# A minibinder against a plant procollagen-proline 4-dioxygenase

The target, a procollagen-proline 4-dioxygenase from green plants, or possibly one domain of it: MVSKVRTSSGMFLWKAQDEIIAEIEARIATWTFLPIDNGENIQVLRYERGQQYEAHFDYFSDKYNLQYGGHRMATVLIYLSNVEKGGETVFPDSELSLSQPKDNTWSQCAKTGYAVKPKKGDALLFFSLHPNATTDTRSLHRSCPVIEGEKWSATRWIHVDNVLKEVF

The starting binder, 85 residues long: MTIKIEITDADGNIFNIVRDEDGEVTVEKTSGAEFNEIVQLTIELLELLDDDDDEEVERKKKRLTELYLENPDKFLIRFRFDDDN

The predicted pose of the binder on its target:
């Protein structure tokens, strides 16, 4: 994952590396009704005060990554912490933003599109592909700079095909 | 465990779907909103959660995924991992 002005720390968790990770993977599949085997390794990100992740798409544009389960069709973004101010997930091009009221509890970054405040225990499910497997440009999103507090998140990307390939 | 799913559609309607620890499924929605097929399938799948070896359950899951892909920018789905303990 290219840094881009991403100043957070990150790590990947191997699929089913222990009982805790296996349970998280199972809960995601149960609650989203999406196939457990189509998900890739969970990425945990930590954002300290001032850190952010600039706007990007989750879908792949290169042939190498498409070999492993095809396109990323959906993203499950789990908030592992509350953030006092900032750290919102924002979709700048989403049509949902047209009706979203904002007050002074939102950062200025969050006012640039449809925004979701991180709340510990919440997770978002959003899709990045159209049915014809072309990218949905409205899935552009970012993590706003953390103003107060600390943001922890876990992401599981779910592909159109099984990601668990036998390595034989 | 309690499962809470919030579905927001492109018209701004919100559907709050809750399956409690006894398996009871309830829905609160924006006044005047009508259930769409995505909401209906979500309710049905939550009602059938303990029957996941069923061919009907797998068909509903497949249909739900097809609907999401047909409408990728029309819904935002939020759920809670956090049990209220």
């Amino acid at each position: 994952m290219v840094s881009k002005v991403r100043t957070s720390s990150g790590m990947f968790l191997w699929k089913a590396q222990d009982e805790i990770i296996a349970e998280i993977e199972a809960r995601i599949a149960t609650w989203t009704f999406l196939p457990i085997d189509n998900g890739e390794n969970i990425q945990v990100l930590r954002y300290e005060r001032g850190q952010q992740y600039e706007a990007h798409f989750d879908y792949f544009s290169d042939k190498y990554n498409l070999q492993y389960g095809g396109h990323r069709m959906a993203t499950v973004l789990i908030y592992l912490s509350n953030v006092e101010k900032g750290g919102e997930t924002v979709f700048p091009d989403s049509e949902l933003s047209l009706s979203q009221p904002k007050d002074n509890t939102w950062s200025q970054c969050a006012k640039t599109g449809y925004a979701v405040k991180p709340k510990k225990g919440d997770a978002l499910l959003f899709f990045s592909l159209h049915p014809n497997a072309t990218t949905d440009t409205r899935s552009l999103h970012r993590s706003c700079p953390v103003i107060e507090g600390e943001k922890w998140s876990a992401t599981r990307w779910i592909h159109v095909d099984n990601v668990l390939k036998e390595v034989f | 465990m309690t499962i809470k799913i919030e579905i927001t559609d492109a018209d701004g309607n919100i559907f709050n779907i809750v399956r409690d620890e006894d398996g009871e499924v309830t829905v609160e929605k924006t006044s005047g909103a009508e259930f769409n097929e995505i909401v209906q399938l979500t309710i049905e799948l939550l009602e059938l959660l303990d029957d996941d070896d069923d061919e009907e359950v797998e068909r509903k899951k497949k249909r739900l995924t097809e609907l999401y892909l047909e409408n990728p920018d029309k819904f935002l789905i939020r759920f809670r991992f956090d049990d209220d303990n």

All structures here are computed, and each effect comes from comparing how predicted interfaces score, with nothing measured.

## The site

The binder's fourth strand pairs with a target strand, Ile77 and Phe79 forming backbone hydrogen bonds to target Leu125 and Ala123. At one end, binder Phe81 lies among target Arg27, Trp31, Ile78 and Ala123. At the other, a binder loop faces the target's charged Glu95, Asp136 and Arg138. The binder's helices cover target Phe33 and Phe127.

Each variant is made from and compared with the current lead, initially the starting design. All mutations are in the binder.

## The rim and the aromatic contacts

Ala10Lys scores level with the current lead and is not kept. Either side chain only grazes target Leu96, so the added length and charge apparently find no partner.

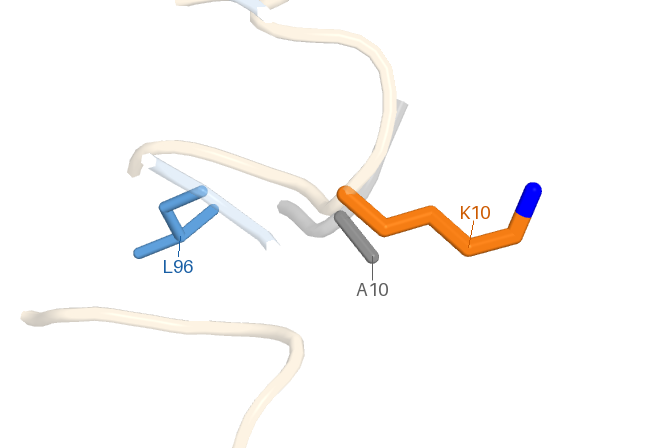
Ala10Lys beside target Leu96, with the old side chain gray, the new one orange and target residues blue. Here and below, any dashes link polar atoms that lie close in one sampled model; only those that persist from model to model count as bonds in the text.

Leu45Lys with Lys61Ala gives a predicted loss. Both original residues rest against target Phe33, and the variant cannot be placed with confidence. Charging one neighbor of that ring and shortening another plausibly removes its nonpolar cover.

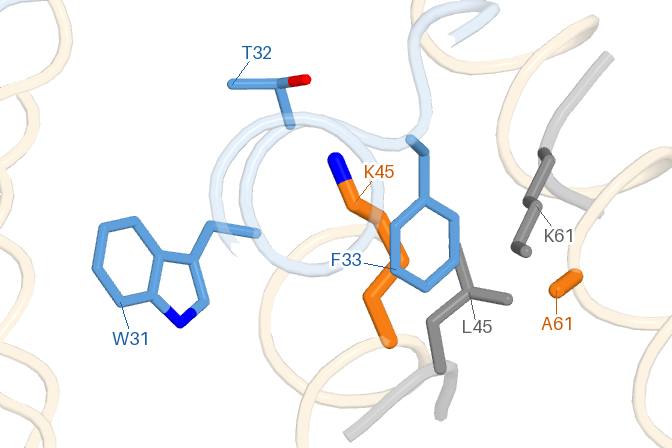
Leu45Lys and Lys61Ala with target Trp31, Thr32 and Phe33.

Phe81Met makes no appreciable difference to the prediction. Methionine gives up target Arg27 and Ala123 but still reaches Trp31 and Ile78, and the backbone bond to Gly121 survives. A flexible hydrophobic chain seems adequate in this background, though phenylalanine stays.

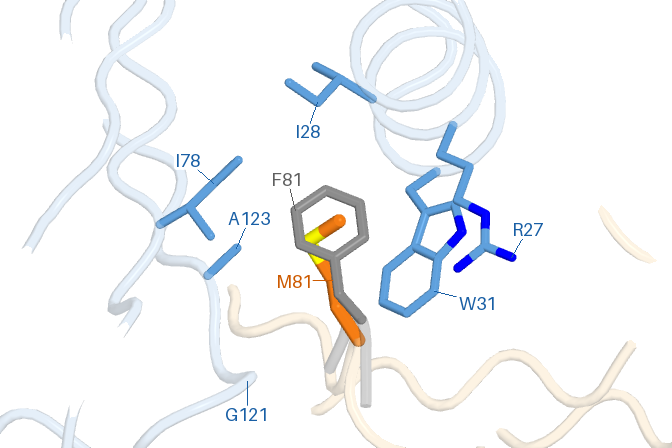
Phe81Met among target Arg27, Trp31, Ile78 and Ala123.

Tyr68Trp with Asp82Pro is neither favored nor disfavored, and is set aside. Tryptophan meets target Phe127 as tyrosine does, while proline exchanges a glancing contact with target Gly121 for one with Trp31.

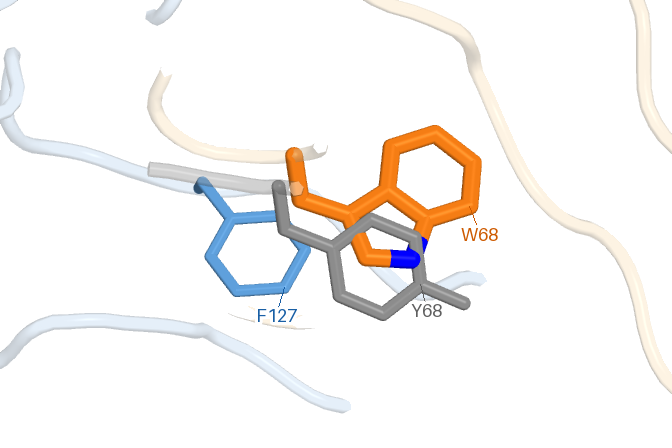
Tyr68Trp beside target Phe127.

Leu49Gln with Phe81Ile scores about the same as the current lead, which stands. Glutamine loosens the contact with target Thr30. Isoleucine, like methionine, keeps target Trp31, Ile78 and the bond to Gly121, which may be why it is tolerated.

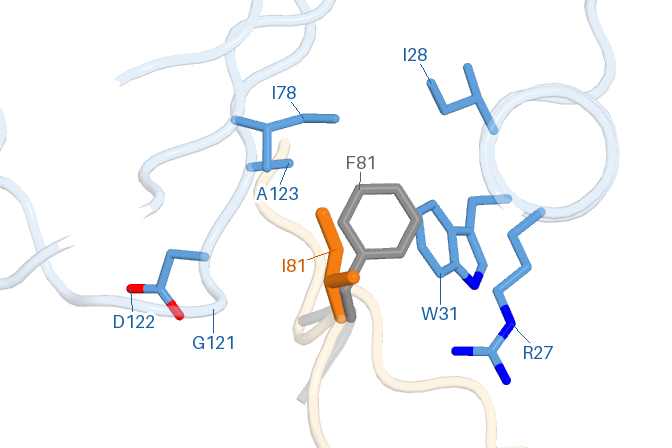
Phe81Ile among target Arg27, Trp31, Ile78 and Gly121.

Tyr68Gln is a predicted gain and enters the current lead. This helix position lies against target Phe127 both before and after, so the contacts do not explain the gain. Evidently the target's ring does not need an aromatic partner here.

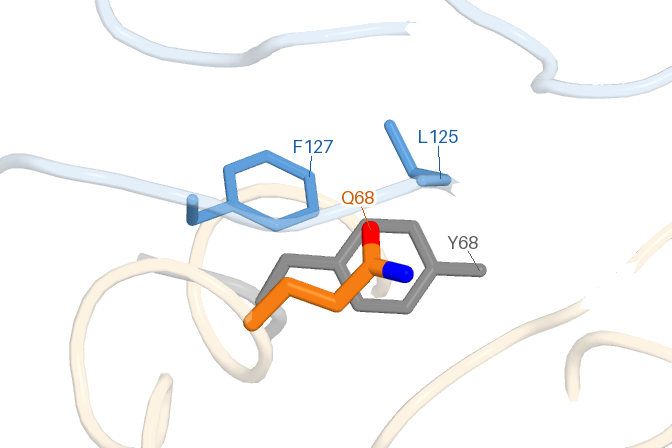
Tyr68Gln with target Leu125 and Phe127.

## The paired strand and its flanking loops

Pro72Ser with Phe79Leu scores far above the current lead, and both mutations are carried forward. Proline lies against target Phe127 and Asp136 but cannot donate a hydrogen bond; serine bonds to both Asp136 and Arg138. Next door, the backbone of binder Asp73 gains bonds to target Ser94 and Glu95, and binder Ala10 gains one to target Ser99.

Leu79 gives up target Thr32 but preserves the contact with Trp31 and the pairing with Ala123. The new polar network is a plausible source of the gain, although neither mutation is tested alone.

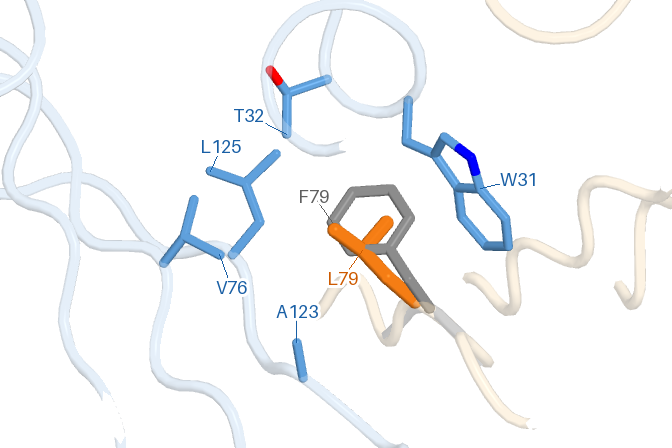
Phe79Leu among target Trp31, Thr32, Ala123 and Leu125.

The calculation disfavors Lys61Glu with Leu76Asp. Glu61 still touches target Phe33. Asp76 hydrogen-bonds to target Tyr114 but loses leucine's contact with Phe91, and binder Ser72 loses its bond to target Arg138. Stripping water from a carboxylate beside aromatic rings may cost more than the new bond returns.

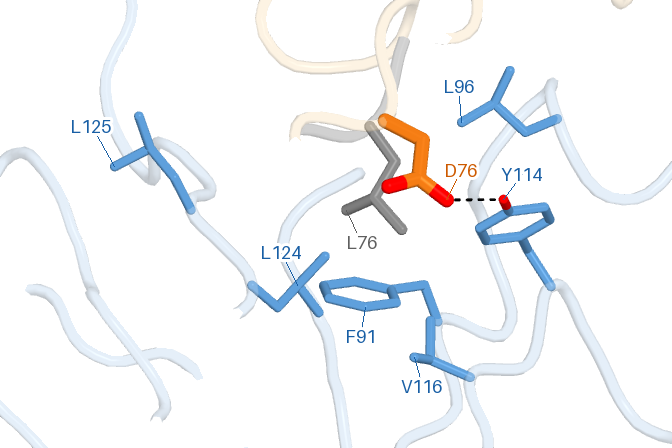
Leu76Asp among target Phe91, Tyr114 and Leu124.

Gln68Met with Phe81Lys is predicted to destabilize the complex. Methionine remains on target Phe127, whereas lysine leaves target Arg27, Trp31, Ile78 and Ala123 to lie by Gly121 and Asp122. A charge probably suits that largely nonpolar pocket poorly, though the methionine may share the blame.

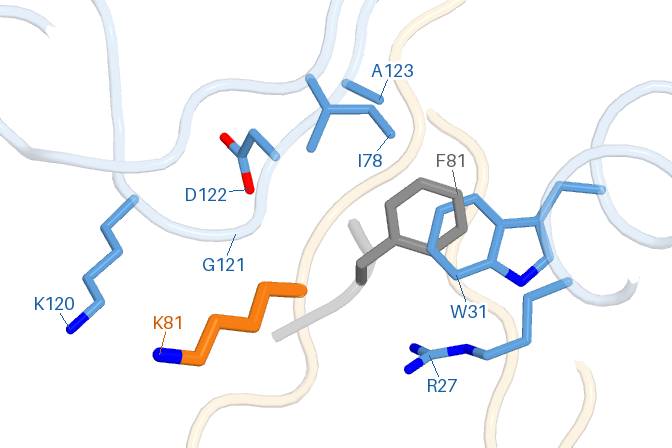
Phe81Lys with target Trp31, Ile78, Gly121 and Asp122.

Thr2Ile with Leu76Met is favored by the calculation and becomes the current lead. Position 2 only brushes target Trp31 in either form. Met76 retains target Phe91 and Tyr114 and adds Leu124, while binder Phe75 settles against target Phe127. The longer, pliable chain may fill this hydrophobic patch better, but its contribution is not isolated.

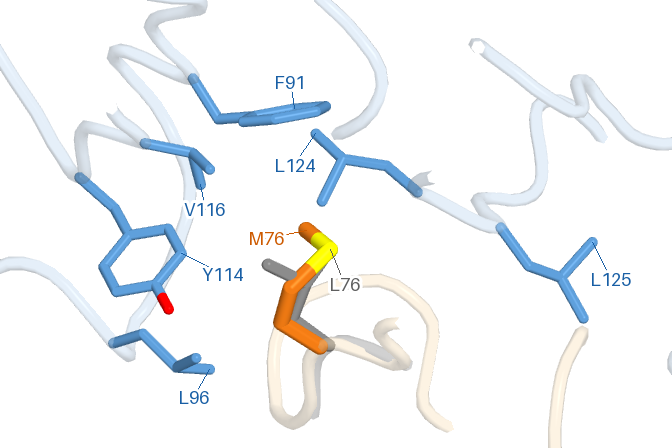
Leu76Met among target Phe91, Tyr114 and Leu124.

Thr8Val with Phe81Leu brings a large predicted loss. Valine has only a marginal hold on target Leu96, where threonine sits closely. Leu81 keeps target Trp31 and Ala123 but loses Arg27, Ile28 and Ile78. Since methionine and isoleucine are tolerated at 81 in the starting design, removal of the ring is an incomplete explanation; the valine or the changed background may also matter.

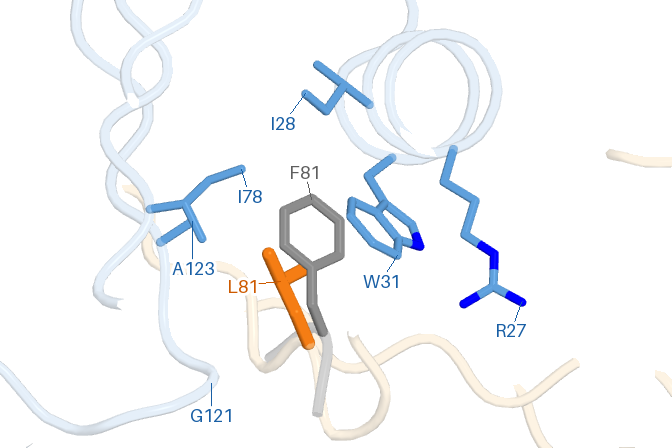
Phe81Leu among target Arg27, Ile28, Trp31 and Ile78.

Asp73Ile with Lys74Tyr scores below the current lead. The mutations remove the salt bridges from binder Asp73 to target Arg138 and from binder Lys74 to target Glu95, and the binder shifts. Isoleucine makes little contact, while tyrosine lodges among target Phe91, Leu96, Tyr114, Leu124 and Phe126 and bonds to Ser94. That new packing apparently fails to replace the matched charges.

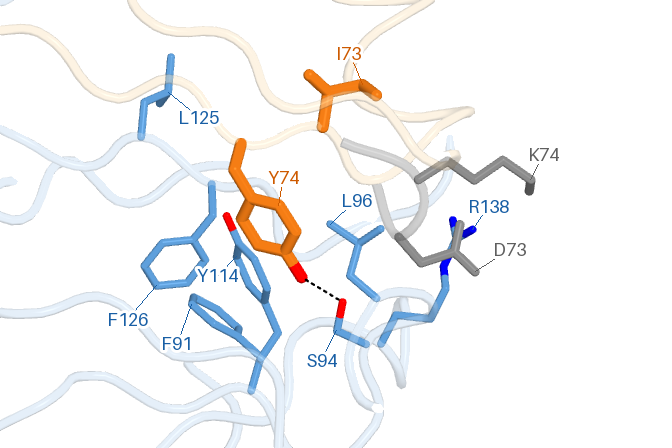
Asp73Ile and Lys74Tyr near target Phe91, Ser94, Tyr114 and Arg138, with the old binder superimposed on the new pose.

Phe81Tyr, on its own, is a predicted loss. Phenylalanine contacts target Arg27, Ile28, Trp31, Ile78 and Ala123; tyrosine abandons them all, touching Gly121 and making a backbone bond to Asp122. The pocket presumably lacks either room or a partner for the hydroxyl.

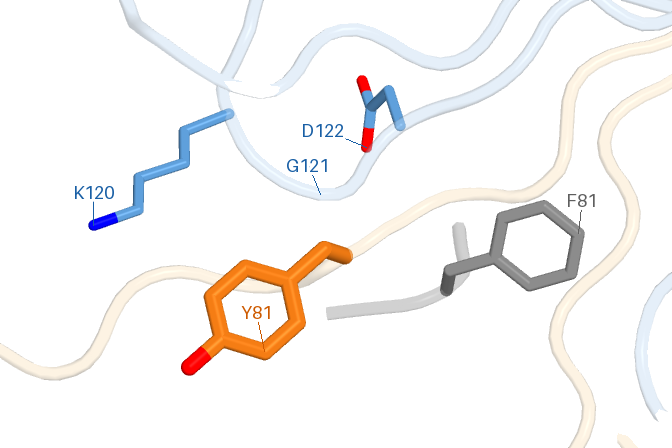
Phe81Tyr near target Lys120, Gly121 and Asp122, with the old binder superimposed on the new pose.

Lys4Glu with Ile77Lys is disfavored by the calculation. Position 4 loses its faint contact with target Trp31. Lys77 keeps both the backbone bond and the side-chain contact with target Leu125, but a charged residue is probably a poorer neighbor for leucine. Farther off, binder Leu69 parts from target Met73.

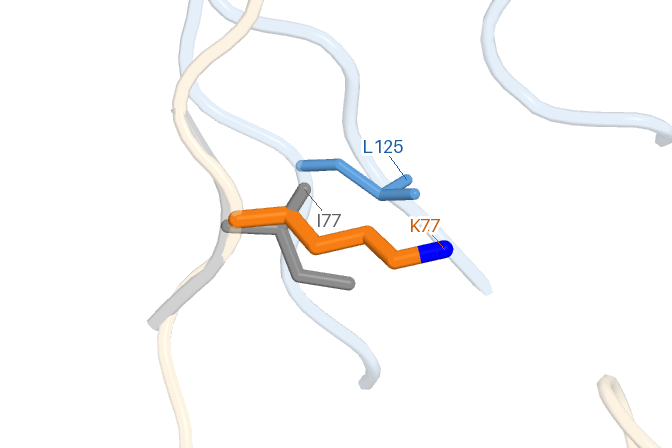
Ile77Lys beside target Leu125.

## Around target Trp31, the charged patch and the chain ends

Ile3Phe scores far below the current lead. The ring keeps target Trp31 and adds Thr30, yet across the interface binder Glu70 and Ser72 lose their bonds to target Arg138. Extra bulk may disturb how the binder sits, although those bonds also vanish in other variants and need not be the cause.

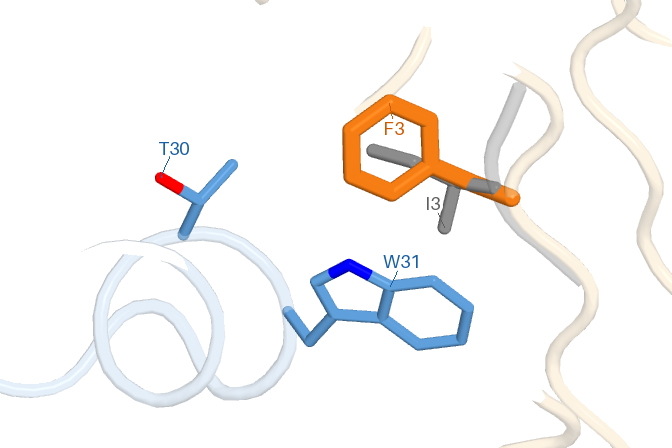
Ile3Phe with target Thr30 and Trp31.

Gln68Ser with Lys74Gly is predicted to destabilize the complex greatly. Serine still touches target Phe127, but glycine forfeits lysine's packing and salt bridge with target Glu95. Glycine may also slacken the loop, though the two mutations cannot be judged separately.

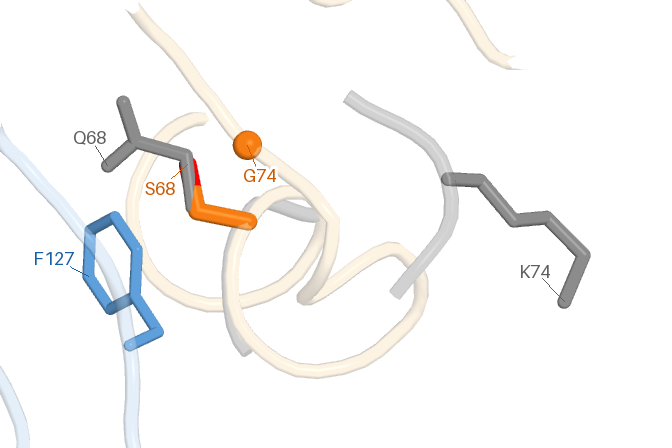
Gln68Ser and Lys74Gly with target Phe127, the old binder superimposed on the new pose.

Asn85Thr gives a predicted loss. Neither terminal residue has a lasting contact with the target. The bonds from binder Glu70 and Ser72 to target Arg138 disappear again, but nothing local explains why.

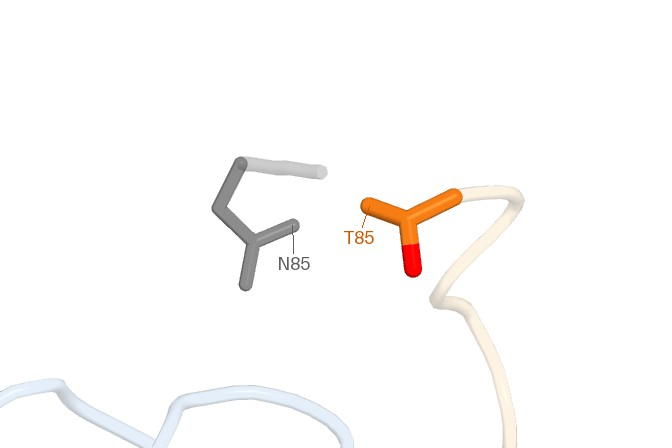
Asn85Thr, with the old binder superimposed on the new pose and no target residue near enough to draw.

Lys4Pro scores below the current lead. The light touch on target Trp31 goes, as do binder Leu79's packing against target Ala123 and binder Asp82's backbone bond to target Gly121. Proline lacks an amide hydrogen and may distort the binder's first strand.

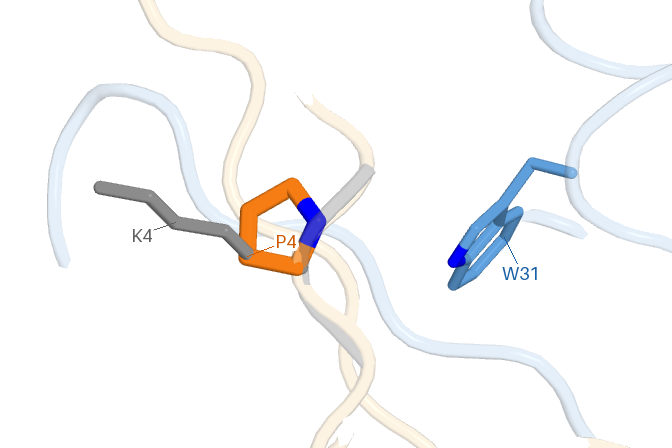
Lys4Pro beside target Trp31.

## What the target asks of a binder

The best design overall carries Thr2Ile, Tyr68Gln, Pro72Ser, Leu76Met and Phe79Leu. It scores far above the start, and its interface is predicted with confidence.

Its sequence: MIIKIEITDADGNIFNIVRDEDGEVTVEKTSGAEFNEIVQLTIELLELLDDDDDEEVERKKKRLTELQLENSDKFMIRLRFDDDN

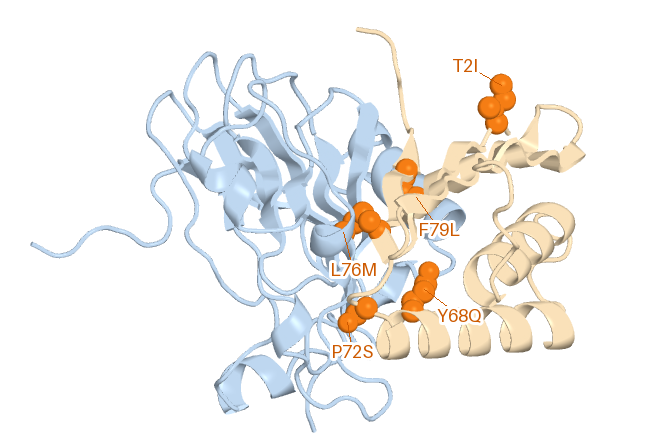
The final complex, with the target pale blue, the binder pale orange and side chains that differ from the start as orange spheres.

The predictions favor a binder strand that pairs with target Ala123 and Leu125 and presents nonpolar side chains: methionine at 76 against target Phe91, Tyr114 and Leu124, isoleucine at 77 and leucine at 79. Phenylalanine at 81 fills the pocket beside target Trp31, with methionine and isoleucine shown to be acceptable only in the starting background. Binder Ile3 and Leu45 cover target Trp31 and Phe33, respectively.

At the other end, the predictions favor polar residues: glutamine at 68 beside target Phe127, serine at 72 bonding to target Asp136 and Arg138, and aspartate at 73 and lysine at 74 opposite target Arg138 and Glu95.

They disfavor tyrosine at binder position 81, phenylalanine at 3, proline at 4 and, for no evident reason, threonine at 85. On the less direct evidence of paired mutations, they also argue against a charge at 45, 76, 77 or 81, leucine at 81, and giving up the loop's salt bridges.